A phenylalanine on a strand of the target, a fungal 3'-5' exonuclease domain-containing protein, sits in the middle of the site considered here. Around it lie other aromatic rings, a proline-rich loop, a few acidic side chains and a leucine-rich helix. The binder is a nanobody, numbered sequentially along its chain rather than by an antibody scheme. All structures and binding outcomes here are computed, not measured.

The target sequence is: MATVQNYSVVDTIPALSSLISSLNHLPTDPPSLFFDIEGIKLGRHGSISLMSLYVAPQSTTYIIDVHILSAEAFQVADTNNNSLKNILENADIPKVFFNIRNDSDALYSLYSISINGIIDIQLLELAT

The starting nanobody is: QVQLVESGGGSVQAGGSLRLSCAASGVTFIIFRMGWFRQAPGKQREFVAAINVIFGYTYYADSVKGRFTITRDNAKNTMYLQMDSLKPEDTAVYYCNAEIFRRGRGLNEYWGQGTQVTVSS

Here is the predicted structure of the unmutated complex.
């Protein structure tokens, strides 16, 4: 049976600020936040930069349109002065990435984000 | 504790089909990734297929693309490998593999015991 999840596109500042506000005080064990930068195929609507965020307690995948939002995707703060950059850099908030090496390099080089608190999922047997 | 149990192996003629299952059981866990590896006698274990359980992306070795399909039943914590158009070179022991986060224990890799698949010409 295929997994059925809610999807939400985040391509405006209000939608992004609302998303960030919903990420406060989420469980850390197991982790609540799952990221993939390379999992969405690009089309004329998706631009060249998308970030998928699955939020486990909400059973929802957010597709954050970094092409449209640019640096504001990471810098826009909610009312508690949280931003996606703050979440990504906060070691106390565990974040799951799949094959993080290229994602970490891109986030740092393009947006000056030093990710912390990473749980990296890799297909270890493929490396041998 | 967490256990991975494979089933569905057996013998078939070339061109036939088999469906492998891998069920995960245990206390309080989240499966992040599941996959299948295989090992023929005297050869190194090789990747067959995997599924990103969170986002649903699937990955296949070139040798099985178009013939094998990996799926998952989230309600049963079970992964399936549908193997169609089987060839003698698919003969191997097939192993289920998973990366599983256990509350209080963190992320670990788990392996099943293996199930034999034999394809006769």
């Amino acid at each position: 049976m295929a997994t059925v999840q809610n999807y939400s596109v985040v391509d405006t500042i209000p939608a992004l600020s609302s998303l960030i506000s919903s990420l406060n005080h989420l469980p850390t064990d197991p982790p609540s936040l799952f990221f993939d930068i390379e999992g969405i195929k690009l089309g004329r609507h998706g631009s060249i930069s998308l970030m998928s965020l699955y939020v486990a307690p909400q059973s929802t995948t957010y597709i954050i349109d970094v092409h449209i939002l640019s640096a504001e995707a990471f810098q826009v703060a909610d009312t508690n002065n949280n931003s996606l950059k703050n979440i990504l850099e906060n070691a106390d908030i565990p974040k799951v990435f799949f094959n993080i090496r290229n994602d970490s390099d891109a986030l740092y080089s393009l947006y000056s984000i030093s990710i912390n608190g990473i749980i990296d999922i890799q297909l270890l047997e493929l490396a041998t | 504790q967490v256990q991975l149990v494979e089933s569905g192996g057996g013998s078939v003629q070339a061109g036939g089909s088999l469906r492998l299952s891998c069920a995960a059981s245990g206390v309080t866990f989240i499966i992040f990734r599941m996959g299948w590896f295989r090992q023929a006698p005297g050869k190194q274990r090789e990747f067959v297929a995997a599924i990103n359980v969170i986002f649903g992306y699937t990955y296949y070795a070139d040798s099985v693309k178009g013939r094998f399909t990996i799926t998952r039943d989230n309600a049963k914590n079970t992964m399936y490998l549908q193997m169609d158009s089987l060839k003698p070179e698919d003969t191997a022991v097939y192993y289920c593999n998973a990366e599983i986060f256990r509350r209080g224990r963190g992320l670990n890799e788990y392996w099943g015991q293996g199930t034999q698949v034999t394809v006769s010409s």

That phenylalanine is target F34. At the start, binder F32 in CDR1 and I54 and F55 in CDR2 rest against it, while CDR3 lies along the target loop from D29 to P31. Each trial is made on the current lead, the best design so far, and compared with it.

Here is the call for F101Y, in CDR3: predicted binding is down. Binder F101 rests against target P30, P31 and I119, but with tyrosine the complex cannot be placed reliably. This nonpolar patch may have no room or partner for the added hydroxyl. The starting design remains the current lead.

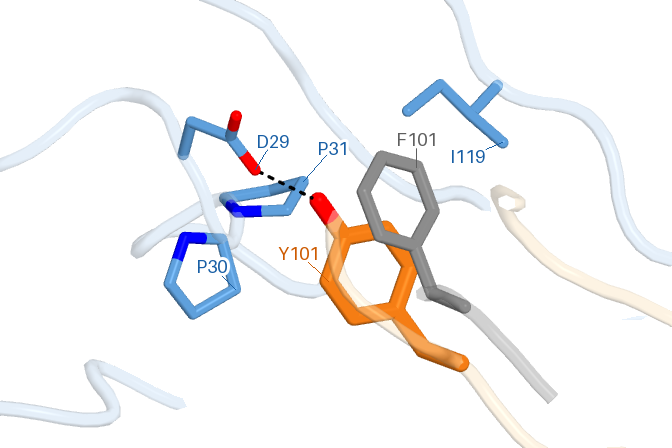
F101Y beside target D29, P30, P31 and I119, with the old side chain gray, the new one orange and target residues blue. These views use one predicted model apiece and draw its polar contacts as dashes; a bond that most other predictions lack is treated as absent in the text.

Under I30L in CDR1 and R103K in CDR3, predicted binding to the target is better. Isoleucine at binder position 30 touches target P30, whereas leucine reaches F34, plausibly a better surface for a branched hydrocarbon. Lysine keeps both arginine's positive charge and its contact with the acidic target D29. Neither replacement can be credited alone, and both enter the current lead.

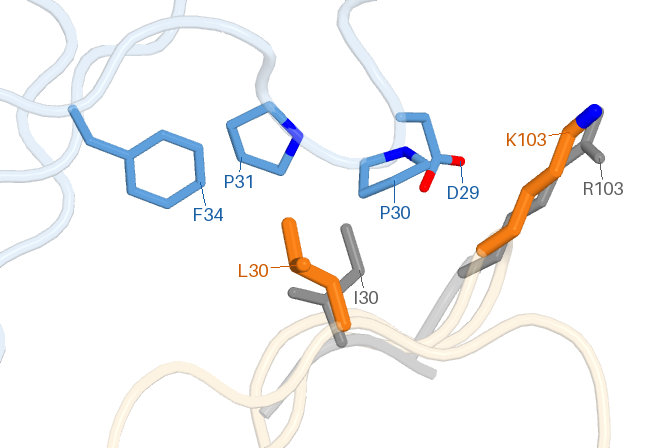
I30L and R103K with target D29, P30, P31 and F34.

In the variant with N52W and F55N, both in CDR2, modelled recognition of the target is far poorer. Binder N52 touches target F98 and L123, and binder F55 nestles among target F34, F35, D36, S52, Y54 and F98. The variant finds no dependable pose. Losing a well-enclosed ring could explain that, as could crowding by tryptophan, and both replacements are dropped.

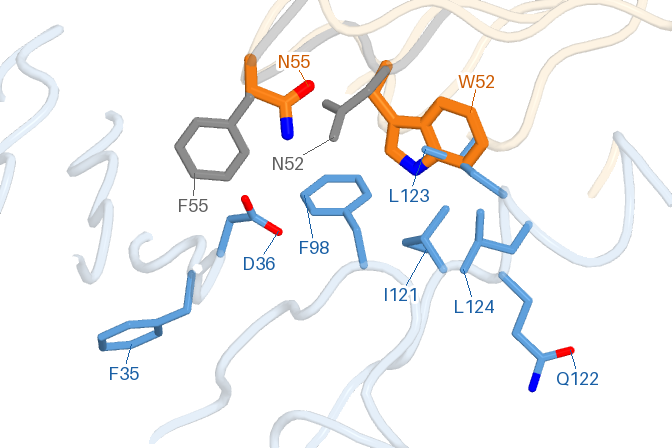
N52W and F55N laid onto the earlier pose, near target F35, D36, F98 and L123.

Here is the call for R33I in CDR1 with I54F in CDR2: computed binding is down. At binder position 33, isoleucine keeps arginine's contacts with target I121 and L123 and trades L126 for L124. At binder position 54, phenylalanine still meets target F34, Y54 and F98, but a backbone hydrogen bond to target Q5 disappears. Contacts elsewhere are both gained and lost, so the cause is unclear. Neither is kept.

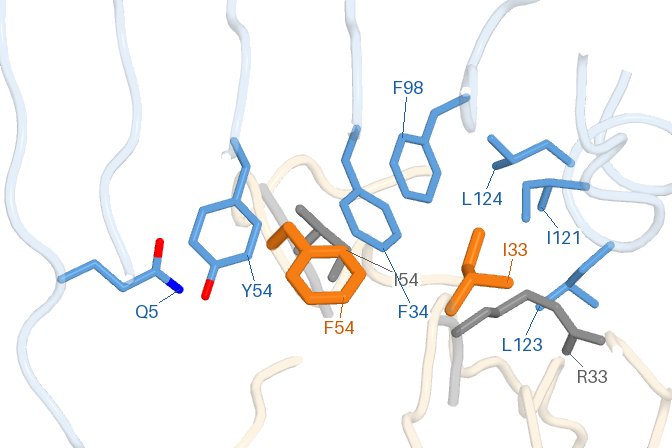
R33I and I54F among target Q5, F34, Y54, F98, I121, L123 and L124.

Under F55L, binding to the target is predicted to be far worse. Binder F55 fills the pocket lined by target F34, Y54, F98 and their neighbours, and with leucine no convincing complex forms. Since this replacement stands alone, it shows that a hydrophobic side chain is not enough for the prediction. The pocket probably needs the size and flat face of the ring, so F55 stays.

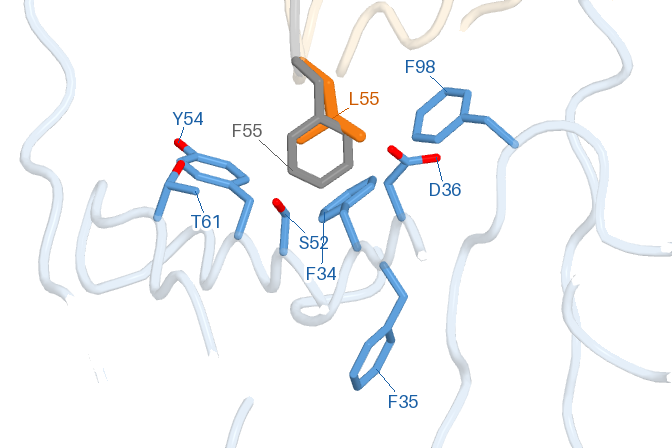
F55L laid onto the earlier pose, among target F34, F35, D36, S52, Y54, T61 and F98.

In the variant with F101V and K103P, expected recognition is poorer. Binder F101 lies against target D29, P30 and P31, and K103 against D29; after the change, the pose is uncertain. Valine covers less surface, while proline removes a charge and constrains the CDR3 backbone. This trial cannot separate those effects, and the pair is set aside.

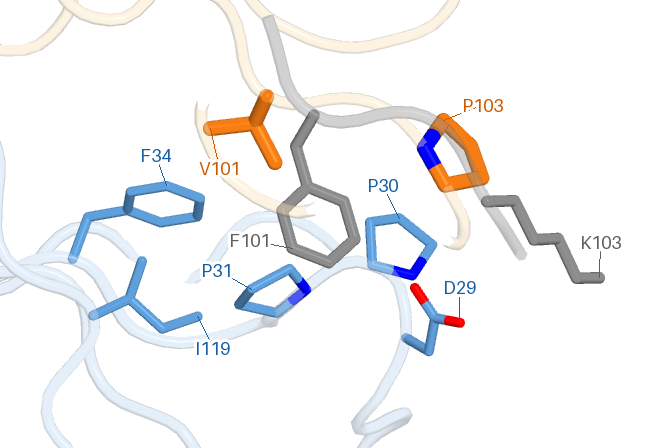
F101V and K103P near target D29, P30, P31, F34 and I119.

Here is the call for F32I, in CDR1: predicted binding is up. Binder F32 touches target F34, V96 and I121. Isoleucine keeps F34 and I121 but exchanges V96 for F98. Elsewhere, binder F101 gains target I119 and binder R33 loses I121. A compact, branched side chain seems to fit beside the two target rings better than another ring does. I32 joins the current lead.

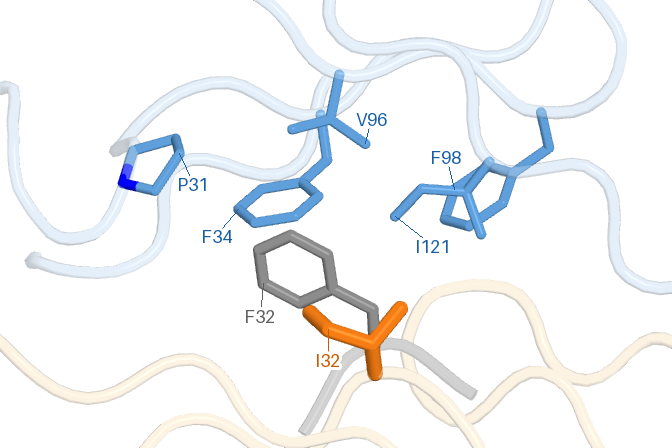
F32I with target P31, F34, V96, F98 and I121.

Under Y57D in CDR2 and R102N in CDR3, modelled binding is essentially unaffected. Binder Y57 hydrogen-bonds to target D36, whereas aspartate puts a like charge next to it. Binder R102 only grazes target D29 and P30, and asparagine makes no lasting contact. The pose shifts, bringing binder F29 onto target P30, F34 and A56, which may offset the repulsion and some lost CDR3 contacts. The current lead is unchanged.

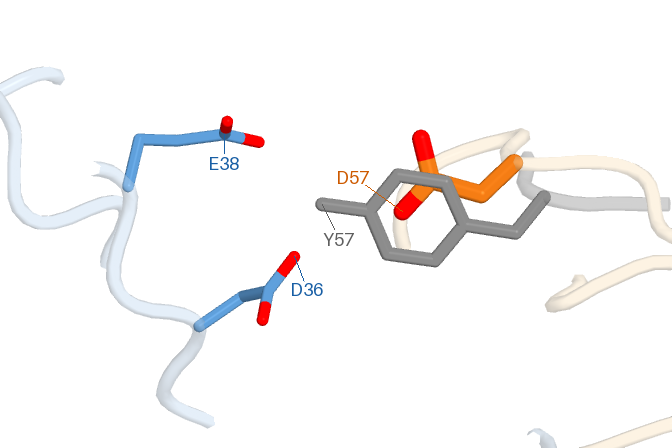
Y57D beside target D36 and E38.

In the variant with F55R and R102S, predicted recognition is far poorer. Binder F55 again gives up its aromatic pocket, R102 its glancing contact with the target loop, and no reliable pose remains. Although target D36 is nearby, a flexible, charged arginine probably suits these rings badly. That reading agrees with F55L, though serine's share is unknown. Both are discarded.

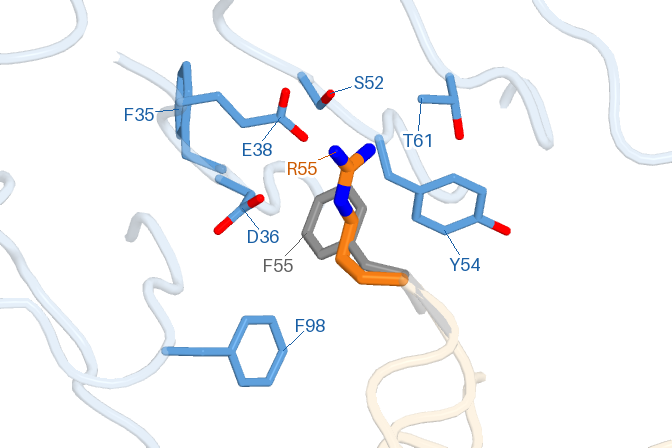
F55R laid onto the earlier pose, near target F35, D36, E38, S52, Y54 and F98.

Here is the call for R33Y with L107F, the latter in CDR3: computed binding is down. Tyrosine touches target L123 and L126, just as binder R33 does. Phenylalanine extends binder position 107 from target I121 to V96 and I119 as well, while binder F101 loses I119. The two CDR3 rings may compete for one patch, but the contacts do not settle the cause. Neither replacement advances.

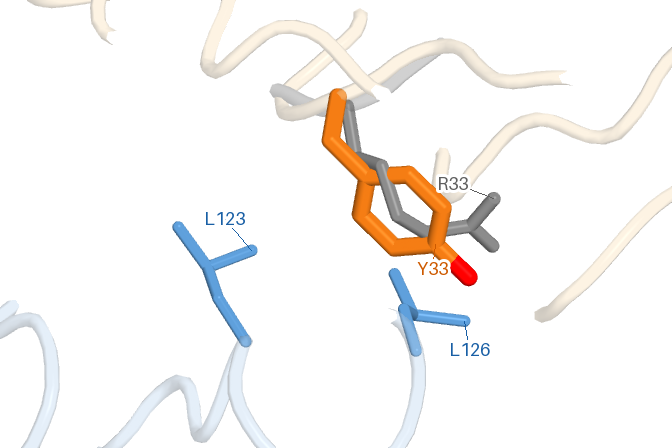
R33Y beside target L123 and L126.

Under F55Y and Y57L, binding to the target is expected to be far worse. Binder F55 sits in its pocket with Y57 hydrogen-bonded to target D36, but the variant has no trustworthy pose. Y57D gave up that bond without a net penalty, so suspicion falls on the new hydroxyl at binder position 55, which a snug pocket may not accommodate. The pair is rejected.

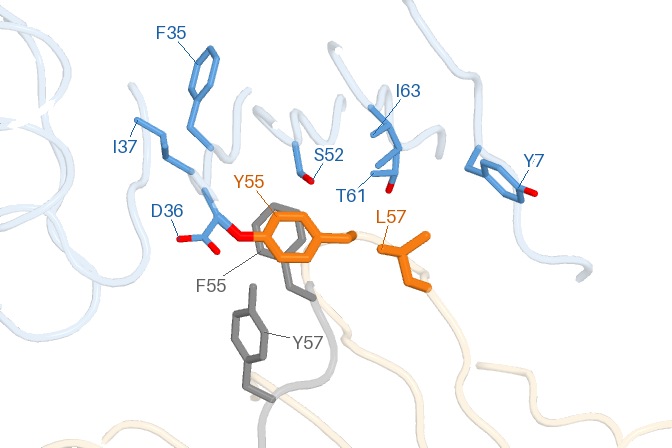
F55Y and Y57L near target Y7, F35, D36, I37, S52, T61 and I63.

In the variant with I54W and K103L, modelled recognition is far poorer. Binder I54 lies against target F34, Y54 and F98, and K103 against target D29; the variant cannot be positioned with any certainty. Tryptophan may be too bulky for its spot, and leucine removes a positive charge beside an acid. Either could be responsible, and neither is retained.

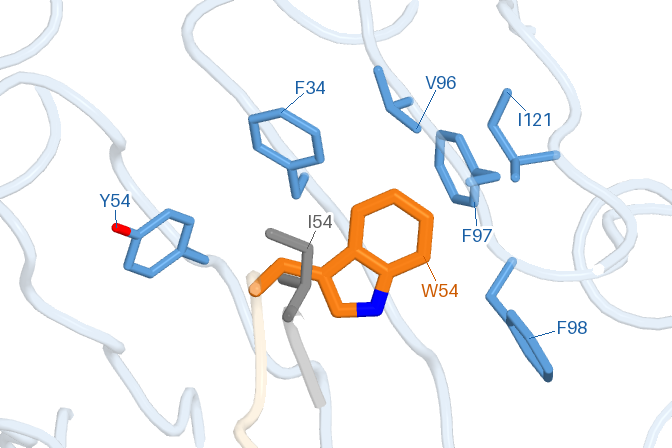
I54W among target F34, Y54, V96, F97, F98 and I121.

Here is the call for F29Y in CDR1 with F101V: predicted binding is up. Binder F29 has no stable target contact, whereas tyrosine rests on target P30 and A56 and hydrogen-bonds to the backbone of P31. Valine keeps only P31 of the patch that binder F101 covers. The pose shifts, and binder F55 adds target L53 and T61 while binder Y57 leaves D36. The new hydrogen bond is a plausible source of the gain, though it is not isolated. Valine is evidently tolerated here, which casts suspicion on proline in the earlier pairing. Both enter the current lead.

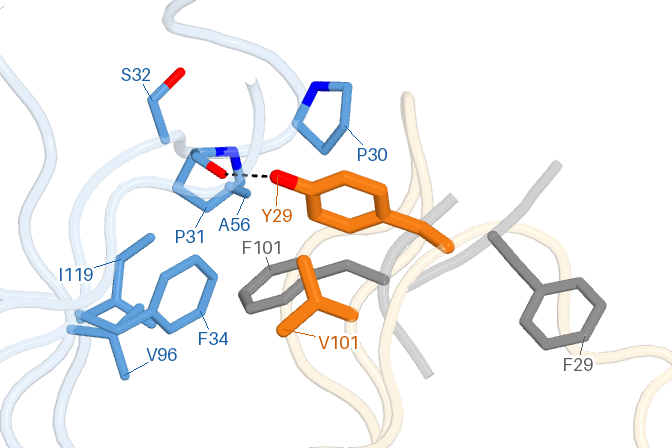
F29Y and F101V with target P30, P31, S32, F34, A56, V96 and I119.

Under Y59D in CDR2 and R102Y, computed binding is worse. Binder Y59 leans on target L124, a contact that aspartate loses. Tyrosine at binder position 102 skims the target loop as lightly as arginine, and binder L107 gains a backbone hydrogen bond with target Q122. The pair makes the binder more negative, perhaps unhelpful near an acidic site, but the contacts offer no clear explanation. Both are left behind.

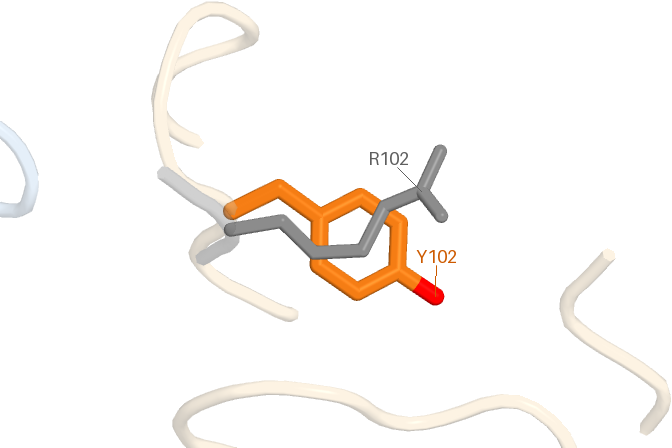
R102Y, with no target residue close enough to be drawn.

In the variant with L30F and L107M, predicted recognition is poorer. Binder position 30 spreads from target F34 to P31, V96 and I121 as well, and binder position 107 moves from target I119 to E125. As the pose shifts, binder K103 gains a salt bridge to target D29, but binder Y29 loses its hydrogen bond and I32 loses target F34. The larger ring may displace useful neighbours. The current lead keeps both leucines.

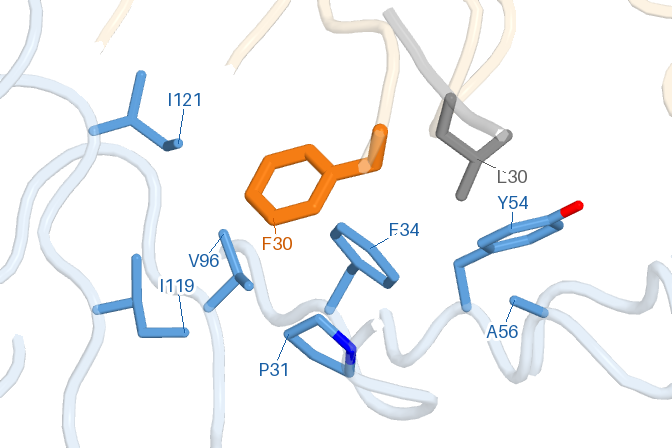
L30F among target P31, F34, Y54, A56, V96, I119 and I121.

Here is the call for I32L with L107P: modelled binding is sharply down. Binder I32 touches target F34 and F98, and L107 touches target I119; the variant yields no credible pose. Leucine branches at a different point from isoleucine, and proline may distort CDR3, so there are two possible causes. Neither replacement is adopted.

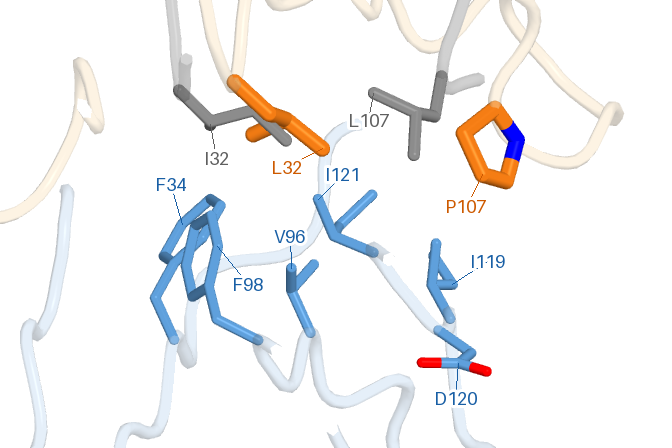
I32L and L107P near target F34, V96, F98, I119, D120 and I121.

Under Y57S and Y59R, predicted binding to the target is better. Binder Y57 by now only brushes target E38, and Y59 touches target L124. Neither new side chain holds a steady contact, and the pose shifts. Direct contacts do not explain the gain, although reduced bulk or added positive charge might help. Both are carried forward.

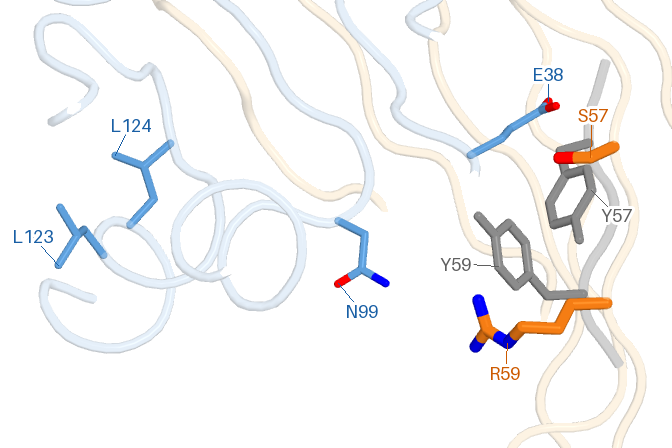
Y57S and Y59R near target E38, N99, L123 and L124.

That variant is the best design overall, predicted to bind far better than the start and with a confidently modelled interface. It carries F29Y, I30L, F32I, Y57S, Y59R, F101V and R103K.

Its sequence is: QVQLVESGGGSVQAGGSLRLSCAASGVTYLIIRMGWFRQAPGKQREFVAAINVIFGSTRYADSVKGRFTITRDNAKNTMYLQMDSLKPEDTAVYYCNAEIVRKGRGLNEYWGQGTQVTVSS

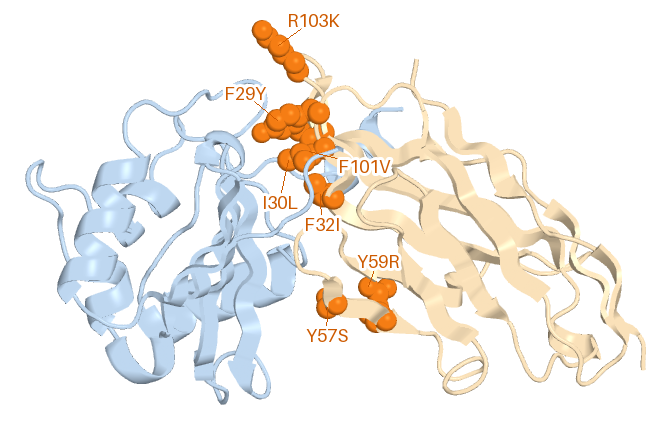
The whole final complex, with the target pale blue, the binder pale orange and side chains that differ from the start as orange spheres.

Above all, the predictions favor phenylalanine at binder position 55, in the pocket around target F34, Y54 and F98. Every variant lacking it fares far worse, though only leucine is tested alone. Beside it they favor medium-sized aliphatic residues, namely binder L30 on target F34, I32 on F34 and F98, and I54 on Y54 and F98. Of these, only I32 is supported by a single replacement.

Along the target loop from D29 to P31, the favored arrangement has binder Y29 bonding to the backbone, V101 against P31 and a positively charged K103 beside D29. On the helical side, binder L107 rests on target I121, and nearby binder R33 hydrogen-bonds to the backbone of target F98. Binder positions 57 and 59 need no direct contact.

The predictions argue against tyrosine at binder position 101 and, less firmly because the replacements come in pairs, against prolines at 103 or 107 and bulky rings at 30, 33, 52, 54 or 107. On this target, they favor a close fit around the aromatic pocket over simply covering more surface.